Substitutions in a minibinder against a bacterial UmuC domain-containing protein

The target is a bacterial UmuC domain-containing protein: MFALIDCNNFYASCERVFQPHLNGKPLVILSNNDGCVIARSNEAKSLGIPMGAPAFKYKEIFQKNNVQIFSSNFTLYGDMSNRVMSIIARHVPEVEIYSIDEAFIKFSGFSEDEANKKCKEIINTVLKWTGIPVSIGLASTKSLAKVANRIAKKKLS

The starting binder is: SAKEKLERYLPEMMEYAETFLGYKAKANTPEGKAKADAAWKKWYNLAREHGDEEDVELAEELRND

Predicted structure:
């Protein structure tokens, strides 16, 4: 069995870790090069702010809705990614880091029930130790694990 | 609610995706390819109607993968 673990709205979640008063508020992260949206909290998605949106075109929406705006802080995101991946690696023997916010897990020798229990443990532990919410999709193949991960995210939304 | 409506369609979305990926892996015949295409279209339509842009993008990504 495979699992895909994915950090929910990773850059926005990182910014909230050290500023918990931002929980529940719409956040956007802008690229340092051209001031376009590269990440959004769920609250910002609900306001209709699209990925890639140029910040200057959306100034009125940002002001009206008190959208919190951050420049990208890749040192922070890299440090938080290392913390998350280290926790995952401690719970399972086979991890493939796929990106800054995603990893595949191979559950060799686990029953489906054992894998599900381990996934729940990882979600809770990552949230408790780092403040980063993650979603896990468990399936027989990597491609199916991607689909299962989307379904898990939608159930939490 | 919108969340409750979405949760009604999530098992169906997963089922069509599983069907598509199963036939795609075995699709060495015109019939197998046709079954894969039919399952993908049903999955894609559910993603478009009830999902978001990321769900549609995933269905497209995995079709071409």
């Amino acid at each position: 069995m495979f699992a895909l673990i994915d950090c929910n709205n990773f850059y926005a979640s990182c910014e909230r870790v050290f500023q918990p008063h931002l929980n529940g508020k719409p956040l956007v992260i802008l690229s340092n090069n051209d001031g376009c949206v590269i990440a959004r909290s769920n609250e910002a998605k609900s306001l209709g702010i699209p990925m890639g949106a140029p910040a200057f075109k959306y100034k009125e929406i940002f002001q009206k809705n008190n959208v919190q705006i951050f420049s990208s802080n890749f040192t922070l995101y890299g440090d938080m990614s290392n913390r998350v991946m280290s926790i995952i690696a401690r719970h399972v023997p086979e991890v493939e880091i796929y990106s800054i916010d995603e990893a595949f897990i191979k559950f060799s020798g686990f029953s489906e029930d054992e894998a599900n229990k381990k996934c729940k443990e990882i979600i809770n532990t990552v949230l408790k130790w780092t403040g980063i919410p993650v979603s896990i999709g468990l399936a027989s193949t990597k491609s199916l694990a991607k689909v299962a991960n989307r379904i898990a995210k939608k159930k939490l939304s | 609610s919108a969340k409750e409506k979405l949760e009604r369609y999530l098992p169906e979305m997963m089922e069509y995706a599983e069907t598509f990926l199963g036939y795609k892996a075995k699709a060495n015949t015109p019939e197998g390819k046709a079954k894969a295409d039919a399952a993908w279209k049903k999955w894609y339509n559910l993603a478009r109607e009830h999902g978001d842009e990321e769900d549609v993008e995933l269905a497209e990504e995995l079709r071409n993968d």

None of these binders has been made or tested; all structures and binding effects are computed predictions.

1. If Leu10Ile and Glu54Asp go into the binder, is the complex predicted to be more or less stable? Less stable. Leu10, in helix 1, rests against target Ile151, Lys154 and Lys155, but isoleucine misses Lys154, and binder Met14 leaves target Ala148. Asp54, in helix 3, preserves the salt bridge to target Arg150. Poorer packing may be responsible, though neither substitution is isolated. The starting binder remains the parent sequence, on which the next design builds.

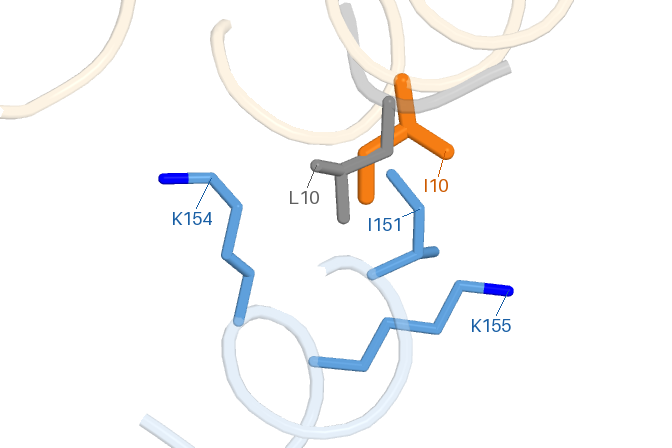
Leu10Ile beside target Ile151, Lys154 and Lys155, with the old side chain gray, the new one orange and target residues blue. Here and below, any dashes link polar atoms that lie close in one sampled model; some don't hold up in repeat predictions, and the text doesn't count them.

2. If you try Lys3Glu and Glu61Ser, what outcome for binding do you anticipate? A large predicted improvement. Lys3, in helix 1, only grazes target Ser157, while Glu61, in helix 3, pairs with target Lys146; neither replacement holds a contact. Binder Leu58 also leaves Lys146. However, binder Tyr9 and Met13 now meet target Lys154 and Arg150, respectively, and binder Glu54 gains a salt bridge to target Lys45. These indirect gains may explain the result. This design becomes the parent sequence.

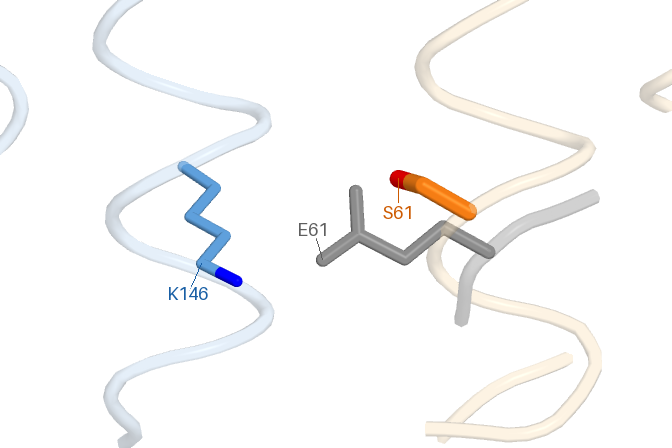
Glu61Ser with target Lys146.

3. Do Met13Trp and Glu53Asp make the binder stickier? No, it is predicted to be about equally sticky. In helix 1, tryptophan keeps methionine's contact with target Arg150 and adds target Val147 and Ile151. In helix 3, the shorter Asp53 loses the salt bridge to target Arg40. Gain and loss may cancel, or both may matter little. Neither substitution is carried forward.

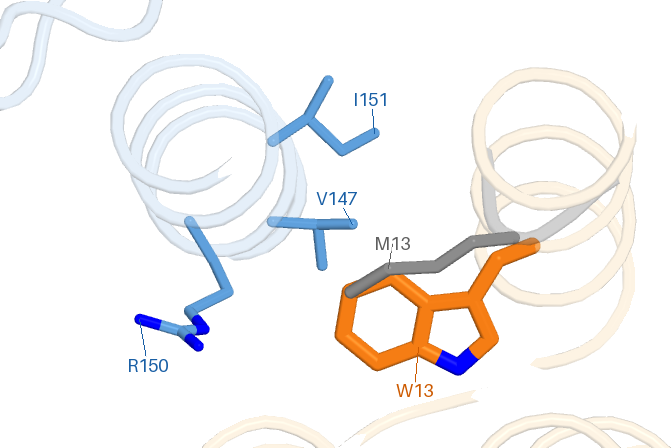
Met13Trp with target Val147, Arg150 and Ile151.

4. Are Leu6Gln and Leu21Thr worth keeping? No, predicted binding declines sharply. Both lie in helix 1, where Leu6 leans on target Lys154 and Leu21 covers target Ser143 and Leu144. Gln6 hardly reaches the lysine, and Thr21 retains only Leu144. Binder Asp65 also loses its salt bridge to target Lys146. Lysine has a long hydrocarbon stem, so leucine plausibly suits both sites better than these polar replacements. The parent sequence stays.

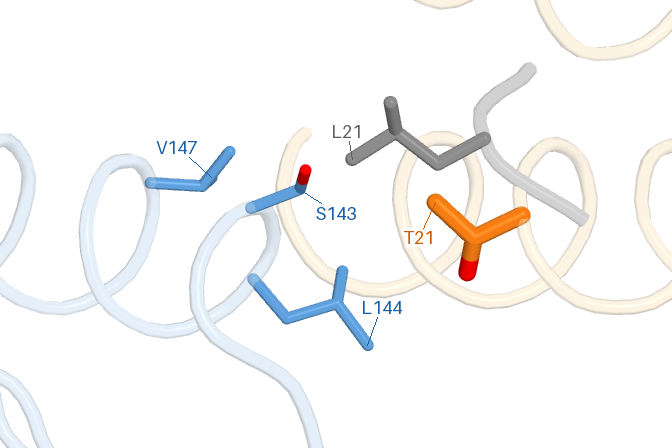
Leu21Thr with target Ser143, Leu144 and Val147.

5. With Glu53Asp and Glu54Tyr, is the complex more or less stable? Much less stable, by prediction. In the parent sequence, these helix 3 glutamates pair with target Arg40, Lys45 and Arg150. The new design cannot be placed reliably on the target, so its contacts are unknown. Because design 3 tolerates Asp53, albeit alongside Trp13, suspicion falls on the bulky, uncharged Tyr54. Both substitutions are dropped.

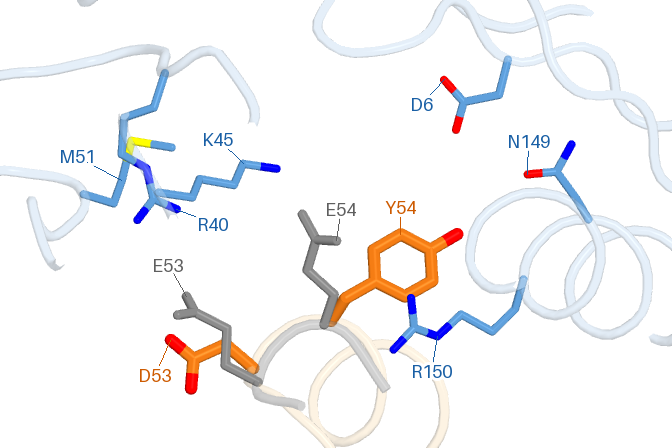
Glu54Tyr and Glu53Asp with target residues including Arg40, Lys45 and Arg150.

6. What do you anticipate from Tyr9Arg and Asp65Glu? A steep decline in predicted binding. Tyr9, in helix 1, lies against target Lys154, whereas arginine finds no lasting partner, perhaps because like charges repel. At the binder's tail, Glu65 keeps the salt bridge to target Lys146 and adds a hydrogen bond to target Ser143. That apparently cannot offset the losses, which include binder Met13 and Leu58 parting from target Arg150. The parent sequence is unchanged.

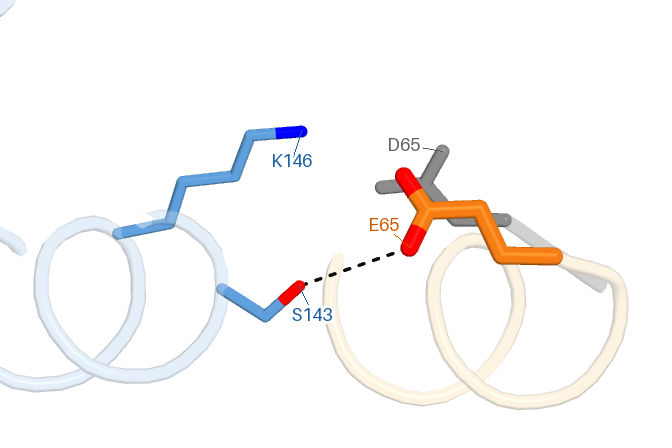
Asp65Glu with target Ser143 and Lys146.

7. Do Leu21Val and Glu53Gln make the binder stickier? No, it is modelled as much less sticky. Val21 holds target Leu144 but misses Ser143, and neutral Gln53 gives up the salt bridge to target Arg40. Binder Asp65 again separates from target Lys146. Nonpolar valine loses the same contact as threonine, suggesting that reach matters at position 21. Neither substitution is kept.

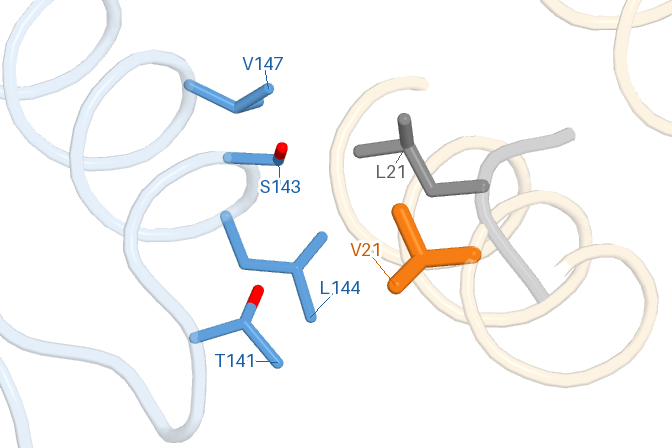
Leu21Val with target Thr141, Ser143, Leu144 and Val147.

8. Are Ala17Trp and Trp43Met worth adopting? No, computed binding falls greatly. Ala17 in helix 1 and Trp43 in helix 2 both touch target Val147. Trp17 still does, but Met43 does not, and binder Asp52 loses its salt bridge to target Lys154. Relocating the large ring may disturb how the helices fit around the valine. The parent sequence stands.

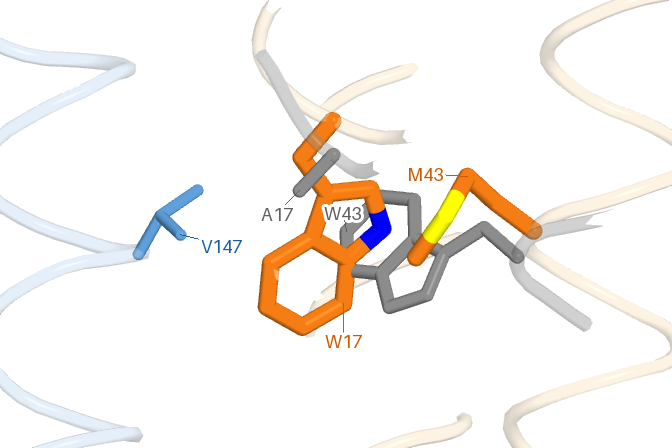
Ala17Trp and Trp43Met with target Val147.

9. If Leu6Ala and Leu10Glu go in, is the complex more or less stable? It is predicted to be far less stable. Ala6 no longer reaches target Lys154. Glu10 forms a salt bridge with that lysine but abandons leucine's contacts with target Ile151 and Lys155. The binder shifts, bringing its Ala17 and Glu18 against target Ile151. A new charge pair seems a poor exchange for the leucines' nonpolar surface, and the design is set aside.

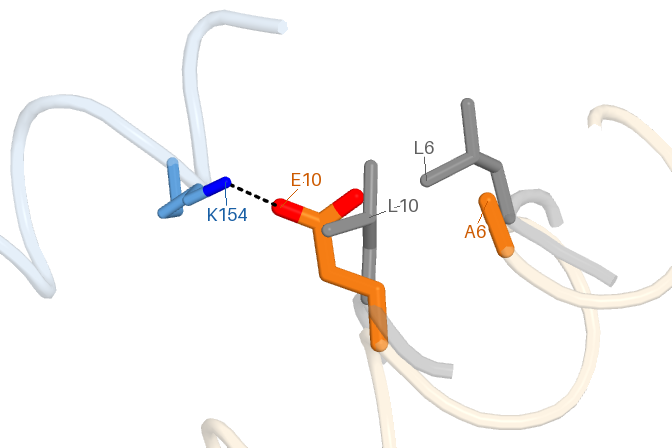
Leu10Glu and Leu6Ala with target Lys154, the old binder overlaid on the new pose.

10. If you try Leu21Ser and Glu53Trp, what do you expect? A large decline in modelled binding. Ser21 keeps target Leu144 but loses Ser143, and Trp53 offers no stable replacement for the salt bridge to target Arg40. As with Thr21 and Val21, binder Asp65 lets go of target Lys146. This pattern implicates shortening Leu21, although a second substitution accompanies it each time. The parent sequence is retained.

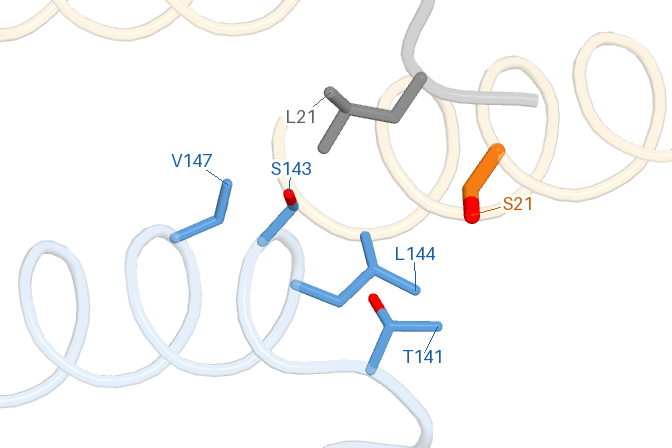
Leu21Ser with target Thr141, Ser143, Leu144 and Val147.

11. Do Met13Phe and Ala59Val make the binder stickier? Yes, it is predicted to be stickier. Phe13 trades methionine's contact with target Arg150 for target Val147 and Ile151, nonpolar partners that should suit an aromatic ring. Binder Leu58 regains target Lys146, while binder Glu18 leaves target Leu144. Position 59, in helix 3, has no persistent target contact before or after, but an indirect contribution remains possible. Both substitutions enter the parent sequence.

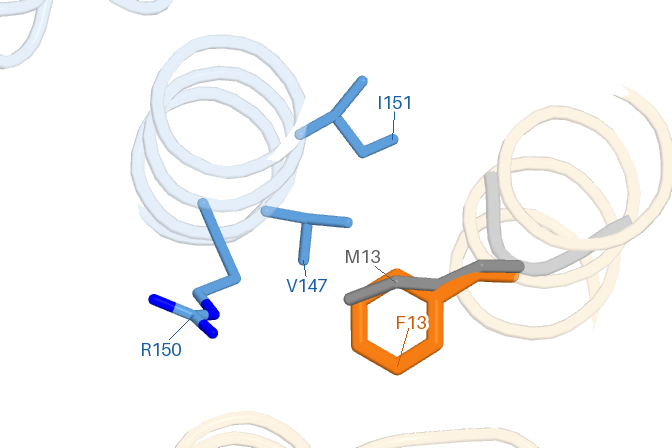
Met13Phe with target Val147, Arg150 and Ile151.

12. Are Phe13Trp and Leu62Asn worth keeping? No, predicted binding drops steeply. Trp13 retains target Val147 and Ile151 and adds Arg150. In helix 3, Leu62 sits against target Ser143, which asparagine merely brushes. Losing that packing is a plausible cause, though tryptophan may also fit less well than phenylalanine despite its wider reach. Neither is adopted.

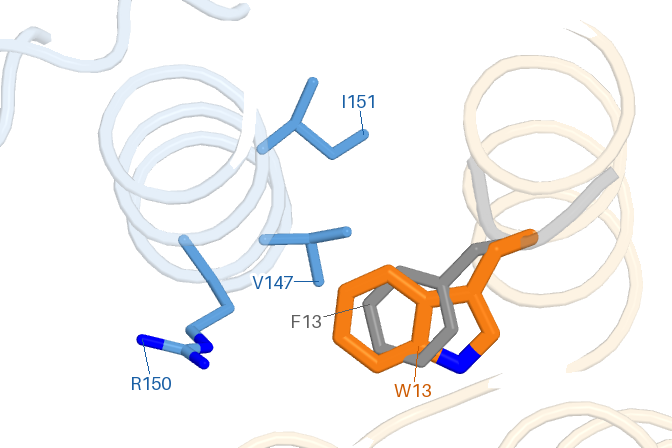
Phe13Trp with target Val147, Arg150 and Ile151.

13. With Leu10Glu and Phe13Thr, is the complex more or less stable? Much less stable, as modelled. Glu10 keeps target Ile151 and forms a salt bridge with Lys155, but loses Lys154. Small Thr13 only skims target Val147 and Ile151, which phenylalanine covers. As in design 9, an added charge pair apparently fails to repay lost hydrophobic contact. The parent sequence stays.

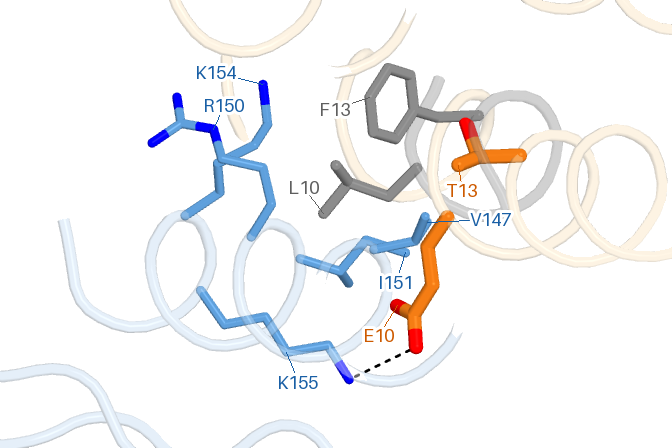
Leu10Glu and Phe13Thr with target Val147, Arg150, Ile151, Lys154 and Lys155.

14. What outcome do you anticipate from Leu6Asn and Leu58Asp? A decline in predicted binding. Asn6 scarcely maintains leucine's contact with target Lys154. Leu58, in helix 3, nestles among target Lys146, Val147 and Arg150, whereas aspartate offers only a salt bridge to Arg150. Binder Asp52 loses its own bridge to that arginine, so the new acid may simply displace an existing partner while sacrificing packing. Both substitutions are discarded.

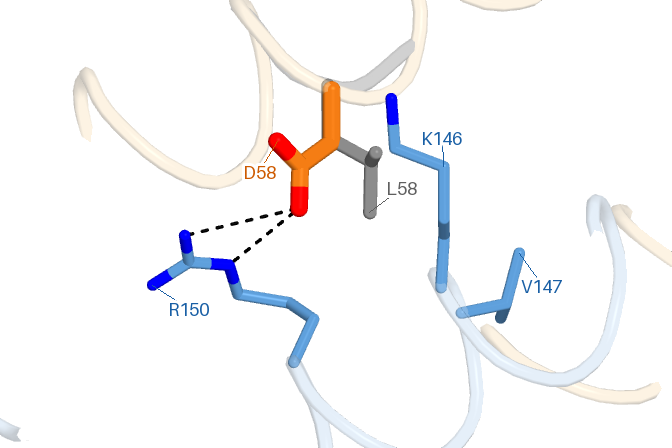
Leu58Asp with target Lys146, Val147 and Arg150.

15. Do Glu54Trp and Leu58Tyr make the binder stickier? No, it is predicted to be far less sticky. They remove the acid that pairs with target Lys45 and Arg150 and the leucine lodged against target Lys146, Val147 and Arg150. No dependable bound arrangement emerges, so new contacts cannot explain the result. Design 5 behaves similarly, hinting that position 54 accommodates aromatic rings poorly. The parent sequence is unchanged.

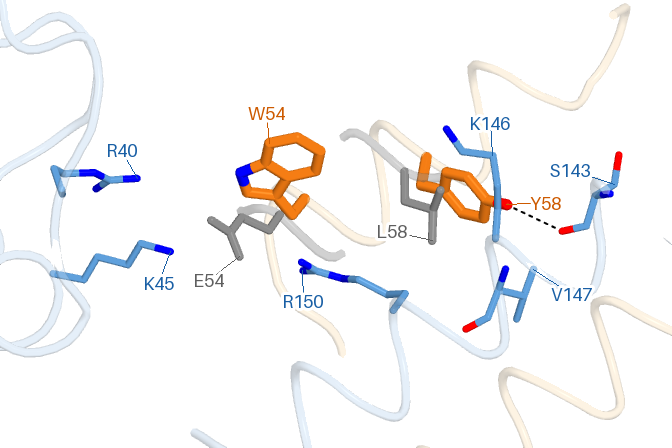
Leu58Tyr and Glu54Trp with target residues including Lys45, Lys146, Val147 and Arg150.

16. Are Asp52Tyr and Glu54Leu worth adopting? No, computed binding declines. Asp52, in the loop before helix 3, forms salt bridges with target Arg150 and Lys154, as Glu54 does with target Lys45 and Arg150. Tyr52 simply rests on Lys154 and Leu54 on Arg150, and binder Glu53 also loses its bridge to target Arg40. Packing alone seems unable to replace charge pairing on this basic patch. Neither substitution is kept.

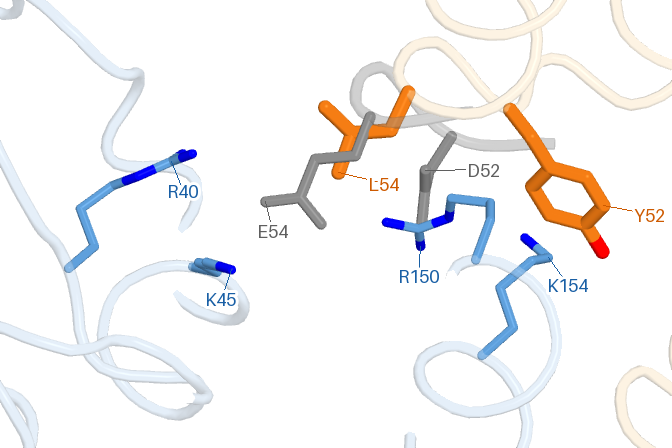
Glu54Leu and Asp52Tyr with target Arg40, Lys45, Arg150 and Lys154.

The best overall is design 11, which carries Lys3Glu, Met13Phe, Ala59Val and Glu61Ser and is predicted to bind far better than the start, with a confidently modelled interface: SAEEKLERYLPEFMEYAETFLGYKAKANTPEGKAKADAAWKKWYNLAREHGDEEDVELVESLRND

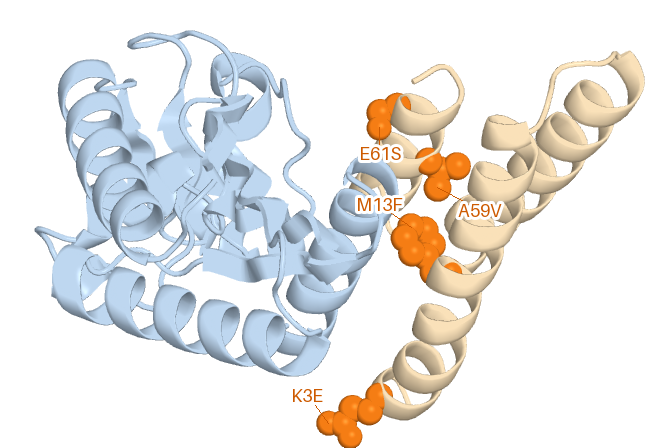
The final complex, with the target pale blue, the binder pale orange and side chains that differ from the start as orange spheres.

Because substitutions come in pairs, preferences at single positions are inferences. The predictions favor a nonpolar binder face along the target helix from Ser143 to Lys155. Binder Leu6, Tyr9 and Leu10 lie against target Lys154; binder Phe13 and Met14 cover target Val147 and Ile151; binder Ala17, Trp43 and Leu58 surround that same valine; and binder Leu21 and Leu62 reach target Ser143. Beside this face, the predictions favor acids at binder positions 52 to 55, facing target Arg40, Lys45, Arg150 and Lys154. Binder Asp65 pairs with target Lys146, while the acid at position 61 appears dispensable.

The predictions disfavor shortening the interface leucines or making them polar, even in return for a salt bridge. They also argue against arginine at binder position 9, moving the tryptophan from 43 to 17, and replacing the clustered acids with uncharged residues, especially an aromatic ring at 54.